# Design review: a nanobody against a DUF3310 domain-containing protein from Lachnospiraceae

The target is a DUF3310 domain-containing protein from Lachnospiraceae.

Target sequence: MKEIRPDHYKQTSLECFSVMKLFLGKRGFVAFCMGNVFKYLWRHEAKNGQEDVDKAGTYLMQLNDMKKHGELAKSDERKLESLMELYRKESEKYAQS

Starting nanobody, numbered sequentially along the chain: QVQLVESGGGLVQAGGSLRLSCAASGFTVRHHAMYWYRQAPGKEREWVAAIYGNKGSTEYADSVKGRFTISRDNAKNTVYLQMNSLKPEDTAVYYCYVLLSPEYWGQGTQVTVSA

The two are predicted to dock like this:
Amino acid sequence: MKEIRPDHYKQTSLECFSVMKLFLGKRGFVAFCMGNVFKYLWRHEAKNGQEDVDKAGTYLMQLNDMKKHGELAKSDERKLESLMELYRKESEKYAQS
Amino acid sequence: QVQLVESGGGLVQAGGSLRLSCAASGFTVRHHAMYWYRQAPGKEREWVAAIYGNKGSTEYADSVKGRFTISRDNAKNTVYLQMNSLKPEDTAVYYCYVLLSPEYWGQGTQVTVSA
Repeated sequence: MKEIRPDHYKQTSLECFSVMKLFLGKRGFVAFCMGNVFKYLWRHEAKNGQEDVDKAGTYLMQLNDMKKHGELAKSDERKLESLMELYRKESEKYAQS
Repeated sequence: QVQLVESGGGLVQAGGSLRLSCAASGFTVRHHAMYWYRQAPGKEREWVAAIYGNKGSTEYADSVKGRFTISRDNAKNTVYLQMNSLKPEDTAVYYCYVLLSPEYWGQGTQVTVSA
């Protein structure tokens, strides 16, 4: 089997997410997005600050879009709600300073 | 109250230019990632451009790279989309977007590019 090489495979961007969703499948893409939200919200103060919070936001946008299209299990919807609240709190650290 | 208000849309011939504005209130645009999306008739809404946080780094969909520029004026709390070399396939309603938990969308501004 030849390697899958879409043009976006080498970098993360908003367009790359649609290719990743097709490649990973729906449940795999949800796990990928949630893992990245945790990573960026965990590290932002120790690493890239607001840039990391913005990156977490891009993954949350994908999950929110999947929720709006009925593509999230109810348990994942509850996890998404928790992650959105954490994102809000962490974002406010940069709006206040 | 968070509000996004787009303006600057209109009718333009192919090859022309338009500048869209998104006036924001209720939050400070410099502190948040801001996005432009568009929706053509009969199609799903698609991402066009982003401007990120305090540093102002940008990203673009491949279909608009080199033709569109997202920018902001922090003093006016406004985000812009400069659209050059417009094509008929750019015809859509253009929306400004921010994720503040919850998400917020503007009302949209129509861009129509005639052949």

Every structure and every change in binding described here was computed, not measured.

## 1. Tyr35→Lys / Tyr52→Phe / Glu59→Asp

For the Tyr35→Lys / Tyr52→Phe / Glu59→Asp variant, the interface with the target was predicted to bind far worse. In the starting design, which was the current lead, Tyr35 in CDR1 lay against target Leu14 and Met61. In CDR2, Tyr52 rested on target Asp54 and Glu59 on target Ser13. The candidate had no dependable predicted placement, so its new contacts are unknown. Setting a charged lysine among the nonpolar side chains of Leu14 and Met61 probably hurt, but the three mutations were not separated. The lead was unchanged.

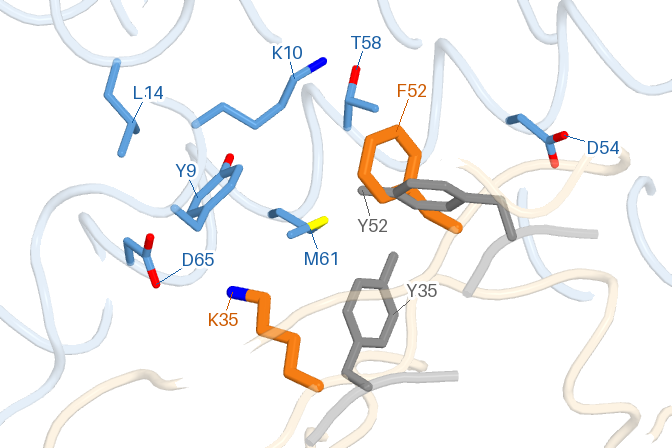
Modelled close-up of Tyr35→Lys and Tyr52→Phe near target Leu14, Asp54 and Met61, with old side chains gray, new ones orange and target residues blue. Each close-up shows one of several predicted models, with close polar atoms joined by dashes; the text counts only contacts that most of the models share.

## 2. Glu59→Ser / Leu99→Trp

Of the two, the current lead and the Glu59→Ser / Leu99→Trp variant, the better predicted binder of the target was the lead, by a large margin. Leu99, in CDR3, nestled against target Gly57, Met84 and Tyr87, and its backbone hydrogen-bonded to Tyr87. Glu59 touched target Ser13 from CDR2. Neither replacement could be placed with any certainty. Tryptophan is much larger than leucine and may not have fitted the same space, though the loss of Glu59 could also have contributed. Both original residues stayed.

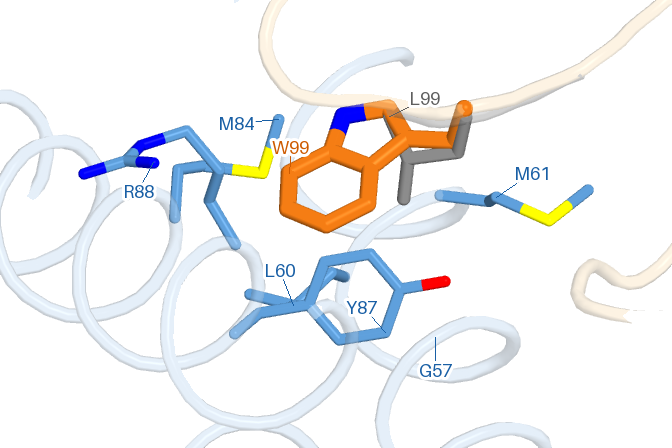
Modelled close-up of Leu99→Trp, laid onto the earlier design's pose, with target Gly57, Met84 and Tyr87.

## 3. Asn54→Ser / Leu99→Asn / Leu100→Trp

Taken together, Asn54→Ser / Leu99→Asn / Leu100→Trp appeared, in the prediction, to disfavor binding strongly. Leu99 again gave up its place beside target Gly57, Met84 and Tyr87, this time to a polar residue. Its CDR3 neighbor Leu100 had only grazed target Arg88, while the backbone of Asn54 in CDR2 had hydrogen-bonded to target Gln50. The variant's binding mode was left unresolved. Asparagine probably suited the largely nonpolar surroundings of Leu99 poorly, but the result cannot be pinned on that mutation alone. The lead carried on as before.

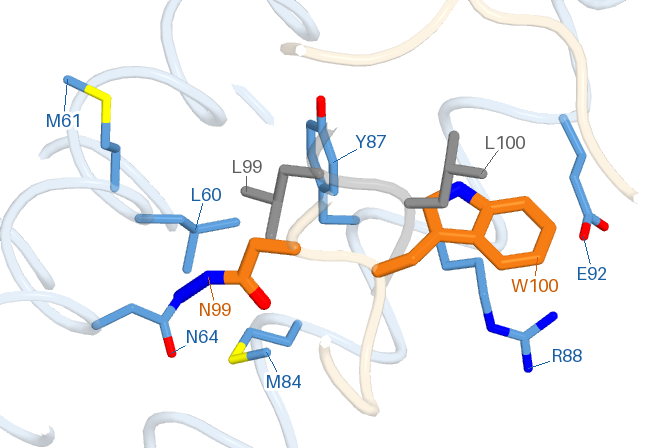
Modelled close-up of Leu99→Asn and Leu100→Trp, with target Met84, Tyr87 and Arg88.

## 4. Gly53→Ala / Asn54→Met / Lys55→Leu

According to the prediction, the Gly53→Ala / Asn54→Met / Lys55→Leu variant bound the target far worse than the current lead. All three positions are consecutive in CDR2. The backbones of Gly53 and Asn54 had hydrogen-bonded to target Asp54 and Gln50 respectively, and Lys55 had come within slight reach of target Glu51. No trustworthy arrangement emerged for the replacements. The swap made this stretch more nonpolar beside polar and acidic target residues, a plausible reason for the loss. None of the three was kept.

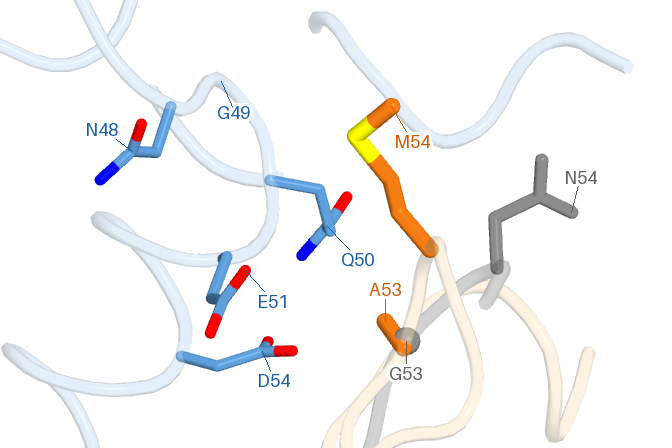
Modelled close-up of Gly53→Ala and Asn54→Met, with target Gln50, Glu51 and Asp54.

## 5. His31→Phe / Lys55→Asn / Glu103→Leu

For the His31→Phe / Lys55→Asn / Glu103→Leu variant, the interface was predicted to bind far worse. In the lead, the backbone of CDR1 residue His31 hydrogen-bonded to target Gln50, and its side chain lay by target Ala95. At the other end of the interface, Glu103 in CDR3 hydrogen-bonded to target Asn64 and formed a salt bridge with target Lys68. Leucine cannot form that salt bridge, which may explain part of the drop. The variant's own contacts remained uncertain, and the lead stood.

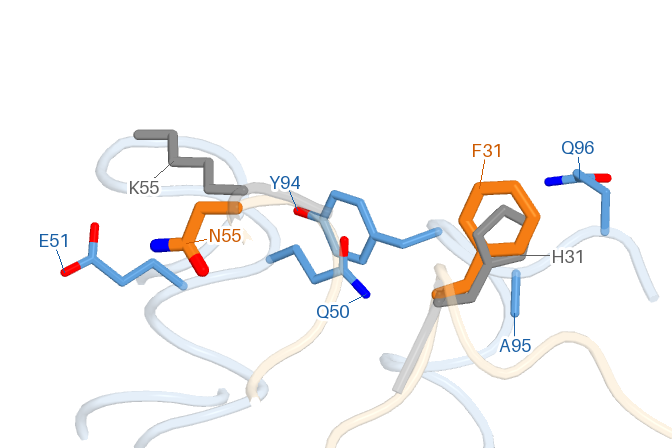
Modelled close-up of His31→Phe and Lys55→Asn, with target Gln50, Glu51 and Ala95.

## 6. Tyr52→Leu / Ser101→Arg

Of the two, the current lead and the Tyr52→Leu / Ser101→Arg variant, the lead was predicted to be much the better binder. Ser101, in CDR3, sat against target Met84 and Arg88, with its side chain hydrogen-bonded to the backbone of Met84. Tyr52 covered target Asp54 from CDR2. The replacements gave no clear picture of how they would sit. Arginine brought both bulk and a positive charge close to target Arg88, a likely source of strain. Tyr52 and Ser101 were retained.

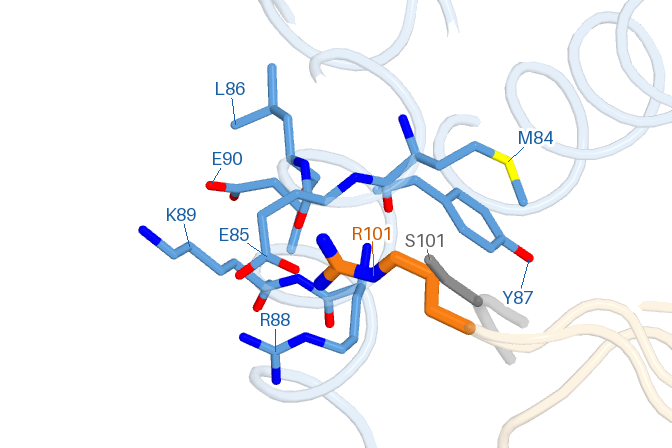
Modelled close-up of Ser101→Arg, laid onto the earlier design's pose, with target Met84 and Arg88.

## 7. Gly53→Glu / Leu100→Ala

Taken together, Gly53→Glu / Leu100→Ala appeared, by prediction, to disfavor binding strongly. The backbone of Gly53 hydrogen-bonded to target Asp54 in the lead, whereas Leu100 made only a marginal approach to target Arg88. The candidate could not be positioned reliably. Glutamate placed a bulky, negatively charged side chain next to an aspartate where glycine had none, so crowding and repulsion are both reasonable suspicions. The lead did not change.

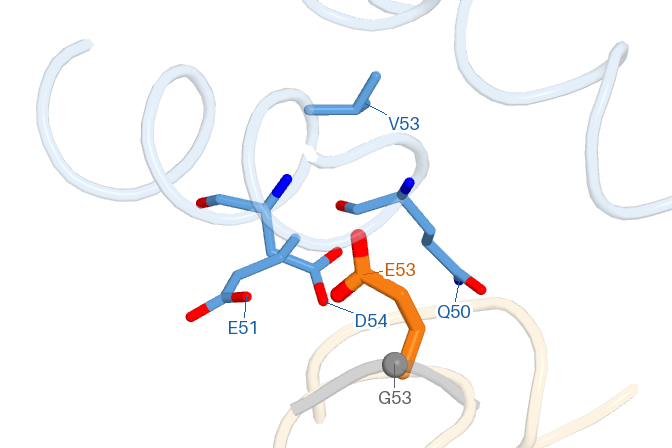
Modelled close-up of Gly53→Glu, laid onto the earlier design's pose, with target Gln50, Glu51 and Asp54.

## 8. Tyr52→Phe / Ser101→Arg / Glu103→Asp

According to the prediction, the Tyr52→Phe / Ser101→Arg / Glu103→Asp variant bound far worse than the current lead. Phenylalanine kept the ring of Tyr52 but lost its hydroxyl beside target Asp54. Arginine again replaced the small Ser101 near target Met84 and Arg88. Aspartate kept the charge of Glu103, which had paired with target Lys68, on a shorter side chain. With no settled placement, the contacts could not divide the blame; bulk and like charge at position 101 remained a plausible contributor. All three mutations were dropped.

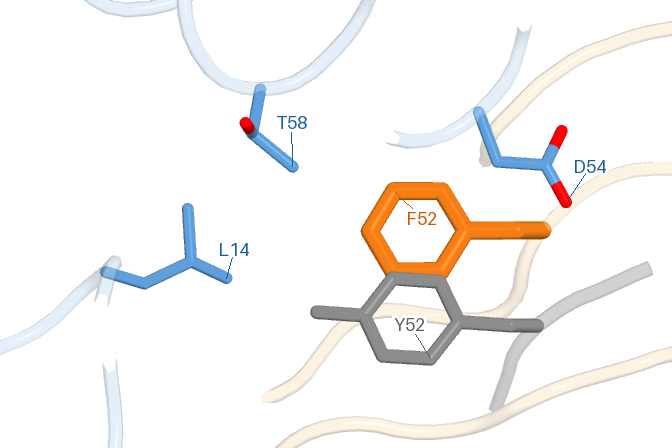
Modelled close-up of Tyr52→Phe, with target Leu14, Asp54 and Thr58.

## 9. His31→Asn / Tyr52→Leu

For the His31→Asn / Tyr52→Leu variant, the interface was predicted to bind far worse. His31 in CDR1 had combined a backbone hydrogen bond to target Gln50 with side-chain contact at target Ala95. Tyr52 in CDR2 had lain against target Asp54. How the new residues would meet the target was not resolved. Leucine has neither the aromatic ring nor the polar hydroxyl of tyrosine, which may have made it a weaker partner for Asp54. The original pair remained in the lead.

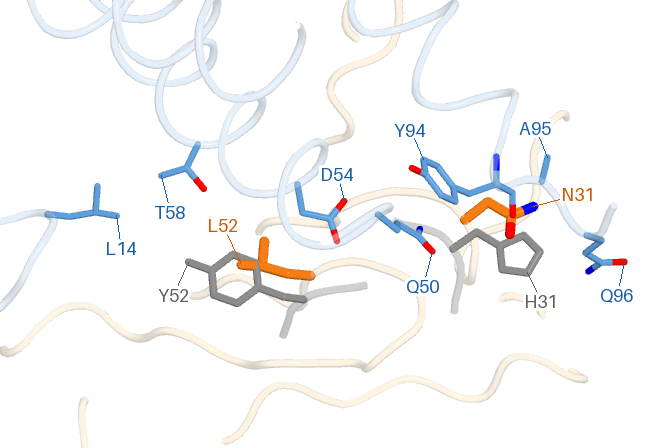
Modelled close-up of His31→Asn and Tyr52→Leu, with target Gln50, Asp54 and Ala95.

## 10. Arg30→Asn / Tyr35→Leu / Tyr52→His

Of the two, the current lead and the Arg30→Asn / Tyr35→Leu / Tyr52→His variant, the lead was the better predicted binder, by a plain rather than a large margin. Arg30 in CDR1 had only brushed target Gln50. Tyr35 had filled space beside target Leu14 and Met61, and Tyr52 had covered Asp54. Leucine at 35 was nonpolar but smaller than tyrosine, so it may have filled that space less well. The new contacts stayed undetermined, and nothing was carried forward.

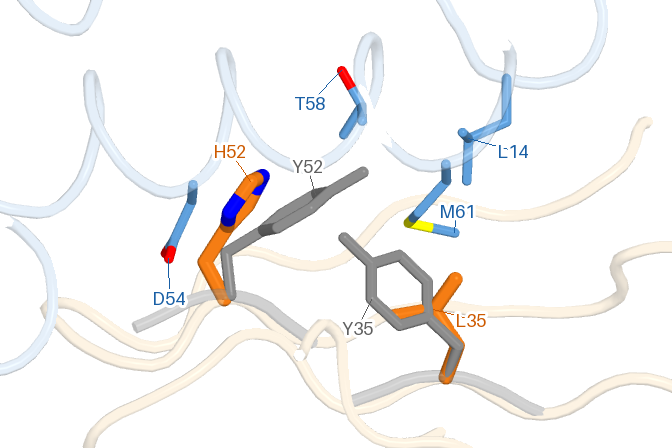
Modelled close-up of Tyr35→Leu and Tyr52→His, laid onto the earlier design's pose, with target Leu14, Asp54 and Met61.

## 11. Gly53→Tyr / Ser101→Glu

Taken together, Gly53→Tyr / Ser101→Glu appeared, in the computed comparison, to disfavor binding strongly. Gly53 had met target Asp54 through its backbone, and Ser101 had sat by target Met84 and Arg88. Glutamate might have been expected to welcome Arg88 as a partner, but the variant offered no reliable pose showing such a contact. Both mutations enlarged small residues at the interface, and crowding is the simplest inference. The lead kept its glycine and serine.

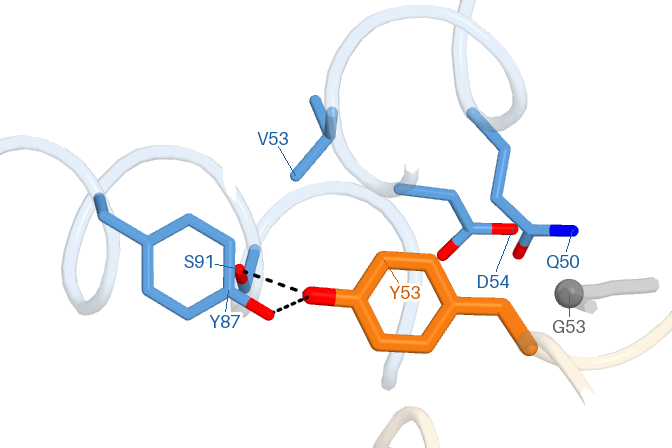
Modelled close-up of Gly53→Tyr, with target Gln50, Asp54 and Tyr87.

## 12. Arg30→Pro / Tyr97→Lys

According to the prediction, the Arg30→Pro / Tyr97→Lys variant bound the target far worse than the current lead. Tyr97 in CDR3 had lain against target Met61, while Arg30 in CDR1 had touched Gln50 only lightly. Lysine offered a positive charge near target Asp65 but gave up tyrosine's aromatic surface against Met61. That loss may have mattered, as may proline's restriction of the CDR1 backbone. The variant's placement was too uncertain to tell, and the lead was untouched.

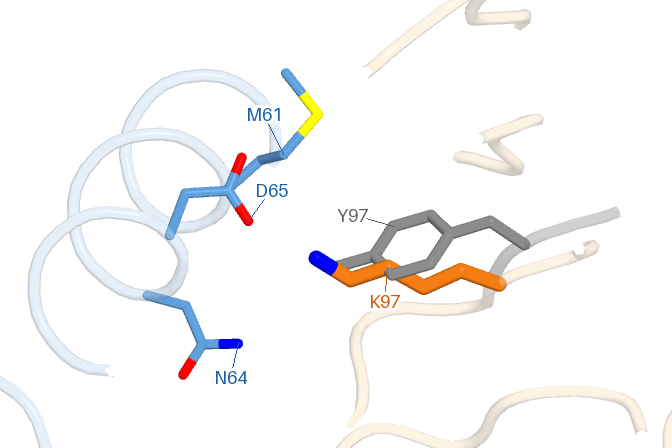
Modelled close-up of Tyr97→Lys, with target Met61, Asn64 and Asp65.

## 13. His31→Thr / Tyr52→Thr

For the His31→Thr / Tyr52→Thr variant, the interface was predicted to bind far worse. Two ring-bearing residues gave way to small, polar threonines. His31 had reached target Gln50 and Ala95, and Tyr52 had covered target Asp54. No secure picture of the altered interface was obtained. Threonine offers less surface than either original side chain, so lost coverage is a fair inference, with the two contributions unseparated. His31 and Tyr52 stayed.

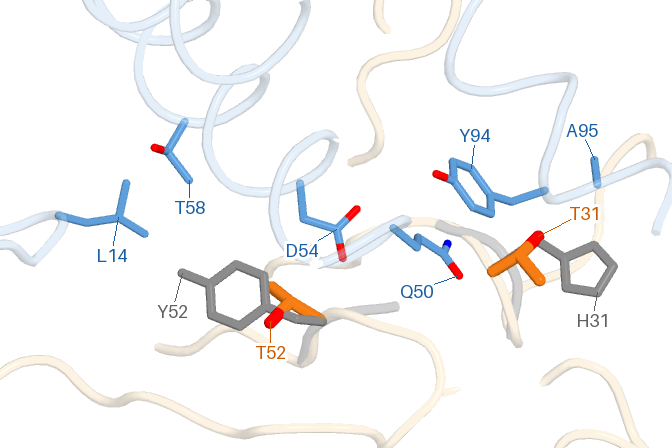
Modelled close-up of His31→Thr and Tyr52→Thr, laid onto the earlier design's pose, with target Gln50, Asp54 and Ala95.

## 14. Tyr97→Arg / Glu103→Asp

Of the two, the current lead and the Tyr97→Arg / Glu103→Asp variant, the variant was the better predicted binder. In CDR3, Arg97 kept the contact with target Met61, added a side-chain hydrogen bond to that residue's backbone and formed a salt bridge with target Asp65. Asp103 lost the earlier links to target Asn64 and Lys68 and sat near Asp65, a like charge. Framework residue Tyr37 also let go of Met61. The new charge pairing at 97 probably outweighed these losses. Both mutations entered the lead.

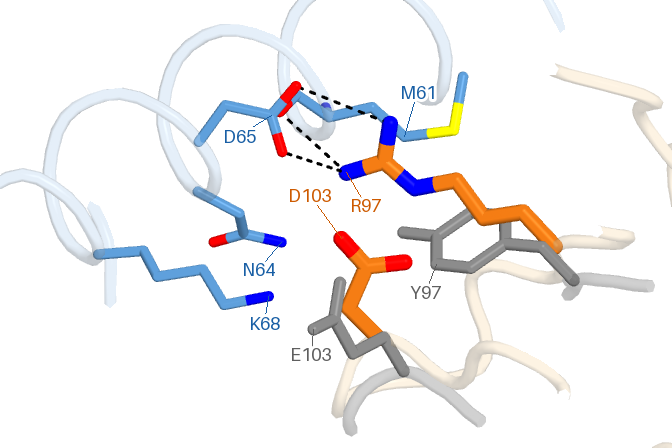
Modelled close-up of Tyr97→Arg and Glu103→Asp, with target Met61, Asn64, Asp65 and Lys68.

## 15. Tyr52→Val / Gly53→Lys

Taken together, Tyr52→Val / Gly53→Lys appeared, by prediction, to disfavor binding strongly. This time the changed contacts could be followed. Val52 had only a faint hold on target Asp54, and Lys53 leaned on target Gln50 instead of keeping glycine's backbone hydrogen bond to Asp54. The backbone hydrogen bonds from His31 and Asn54 to Gln50 vanished, as did the His31 side chain's bond to the backbone of target Tyr94. Valine's smaller surface probably weakened the contact at Asp54. The lead kept Tyr52 and Gly53.

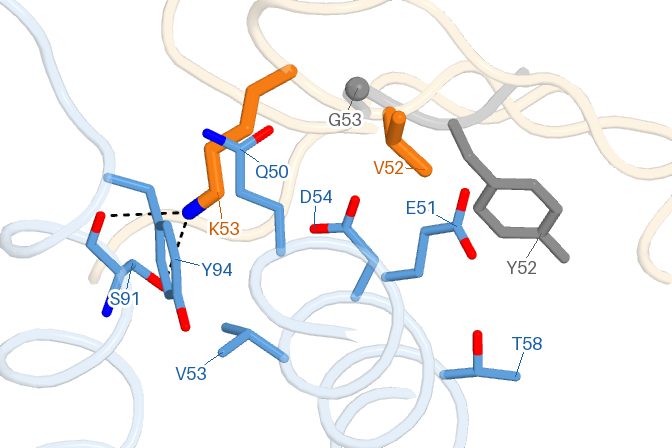
Modelled close-up of Tyr52→Val and Gly53→Lys, with target Gln50, Asp54 and Tyr94.

## 16. His31→Lys / Ser101→Ala

According to the prediction, the His31→Lys / Ser101→Ala variant bound the target better than the current lead. Lys31 preserved the backbone hydrogen bond to target Gln50 and the contact with Ala95. Its side chain hydrogen-bonded to the backbone of Ala95, where histidine's had bonded to that of Tyr94. Ala101 lost serine's hydrogen bond to the backbone of Met84 but still lay against Met84 and Arg88. Alanine's small, nonpolar side chain probably suited Met84, though the gain cannot be divided between the two mutations. Both were carried forward.

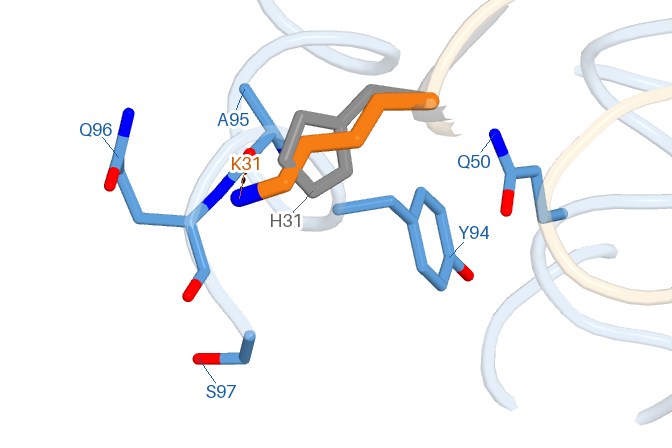
Modelled close-up of His31→Lys, with target Gln50, Tyr94 and Ala95.

## 17. His32→Gln / Asn54→Ser / Pro102→Glu

For the His32→Gln / Asn54→Ser / Pro102→Glu variant, the interface was predicted to bind better. In CDR2, Ser54 kept the backbone hydrogen bond to target Gln50 and gained contact with that residue's side chain. Gln32 in CDR1 just reached target Tyr87, where His32 had no steady partner, and Glu102 in CDR3 stayed at the edge of Met84, as proline had. Meanwhile Lys31 lost its side-chain bond and contact at Ala95, and Ala101 drew away from Met84. These mixed changes do not clearly explain the gain. All three mutations joined the lead.

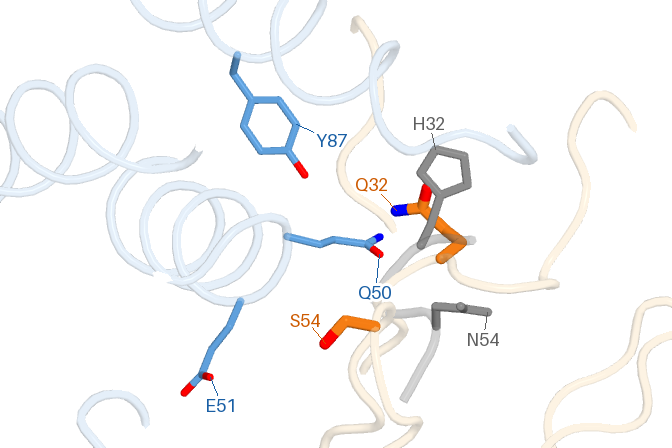
Modelled close-up of His32→Gln and Asn54→Ser, with target Gln50, Glu51 and Tyr87.

## 18. Tyr52→Phe / Arg97→Tyr

Of the two, the current lead and the Tyr52→Phe / Arg97→Tyr variant, the lead was the better predicted binder. Tyr97 still lay against target Met61 but lost arginine's side-chain hydrogen bond to its backbone and the salt bridge with Asp65. Phe52 held on to Asp54 and added Thr12, while Tyr37 regained Met61 and Glu59 gained contacts with target Gln11. Ala33 and Ser54 lost their contacts with Asp54 and Gln50. Losing the charge pairing at 97 probably cost more than the new contacts returned. The lead kept Tyr52 and Arg97.

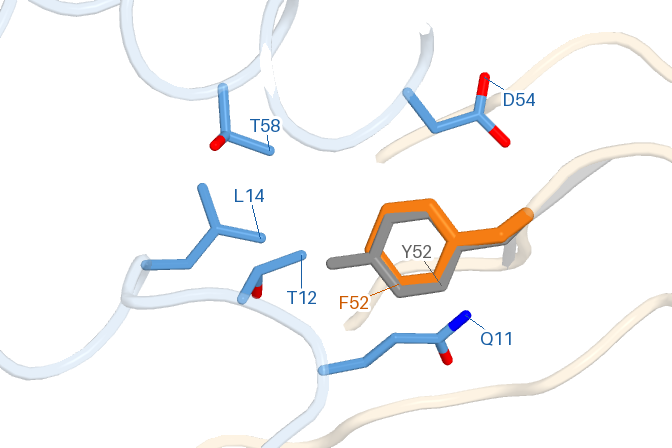
Modelled close-up of Tyr52→Phe, with target Gln11, Thr12 and Asp54.

## 19. Leu100→Ile / Glu102→Lys

Taken together, Leu100→Ile / Glu102→Lys appeared to be binding-neutral in the prediction. Both residues are in CDR3, at the margin of the interface. Ile100 skimmed target Met84 and Tyr87 just as leucine had, and Lys102 remained at the edge of Met84 despite its reversed charge. Such light contact probably left little for either mutation to change. Neither was adopted.

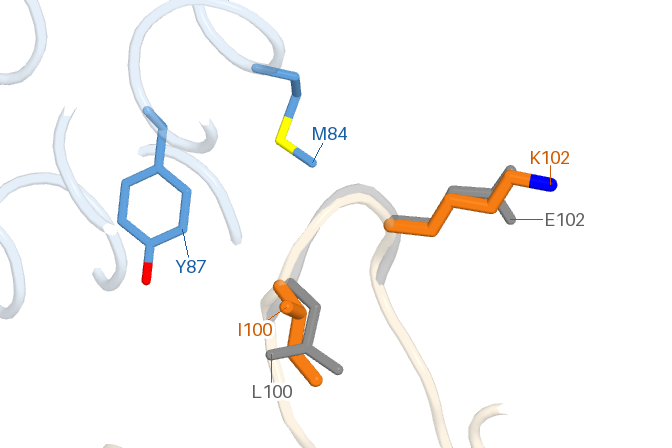
Modelled close-up of Leu100→Ile and Glu102→Lys, with target Met84 and Tyr87.

## The overall best

The best design was the lead from candidate 17, predicted to bind far better than the starting nanobody. It carried His31→Lys, His32→Gln, Asn54→Ser, Tyr97→Arg, Ser101→Ala, Pro102→Glu and Glu103→Asp.

Final sequence: QVQLVESGGGLVQAGGSLRLSCAASGFTVRKQAMYWYRQAPGKEREWVAAIYGSKGSTEYADSVKGRFTISRDNAKNTVYLQMNSLKPEDTAVYYCRVLLAEDYWGQGTQVTVSA

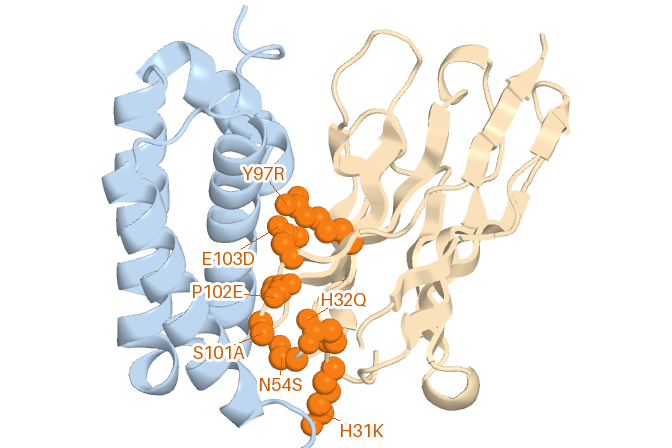
The whole modelled final complex, with the target pale blue, the binder pale orange and the side chains that differ from the start shown as orange spheres.

## What this target wants from a binder

The predictions favored a binder that covers the target's nonpolar helical surface while answering its acidic residues. Tyr35 beside target Leu14 and Met61, and Leu99 among Leu60, Met61, Met84 and Tyr87, were best left alone. Lysine or leucine at 35, and tryptophan or asparagine at 99, appeared only in losing combinations.

At 97, the predictions favored arginine, which can touch Met61 and pair with Asp65. Positive charge alone was no guarantee, since lysine there fared badly alongside Arg30→Pro. Lysine at 31 was favored together with alanine at 101, whereas phenylalanine, asparagine and threonine at 31 all came in losing sets.

In CDR2, the safest course was to keep Tyr52 over target Asp54 and Gly53 in backbone contact with it. Phenylalanine, leucine, histidine, threonine and valine at 52 never came with a gain, nor did alanine, glutamate, tyrosine or lysine at 53, though every test included another mutation. Serine at 54 was acceptable in the final setting, despite an earlier loss alongside two CDR3 changes.

Position 101 favored a small residue: alanine was carried forward, while arginine and glutamate were not. Aspartate at 103 worked in the final setting, where it hydrogen-bonded to target Asn64, but its closeness to Asp65 leaves its own value unclear. Positions 100 and 102 offered little leverage in the last comparison, although tryptophan and alanine at 100 had appeared in losing sets. The predictions therefore advise against bulk at 53 and 101, against polar or charged replacements in the nonpolar contacts, and against giving up the arginine at 97.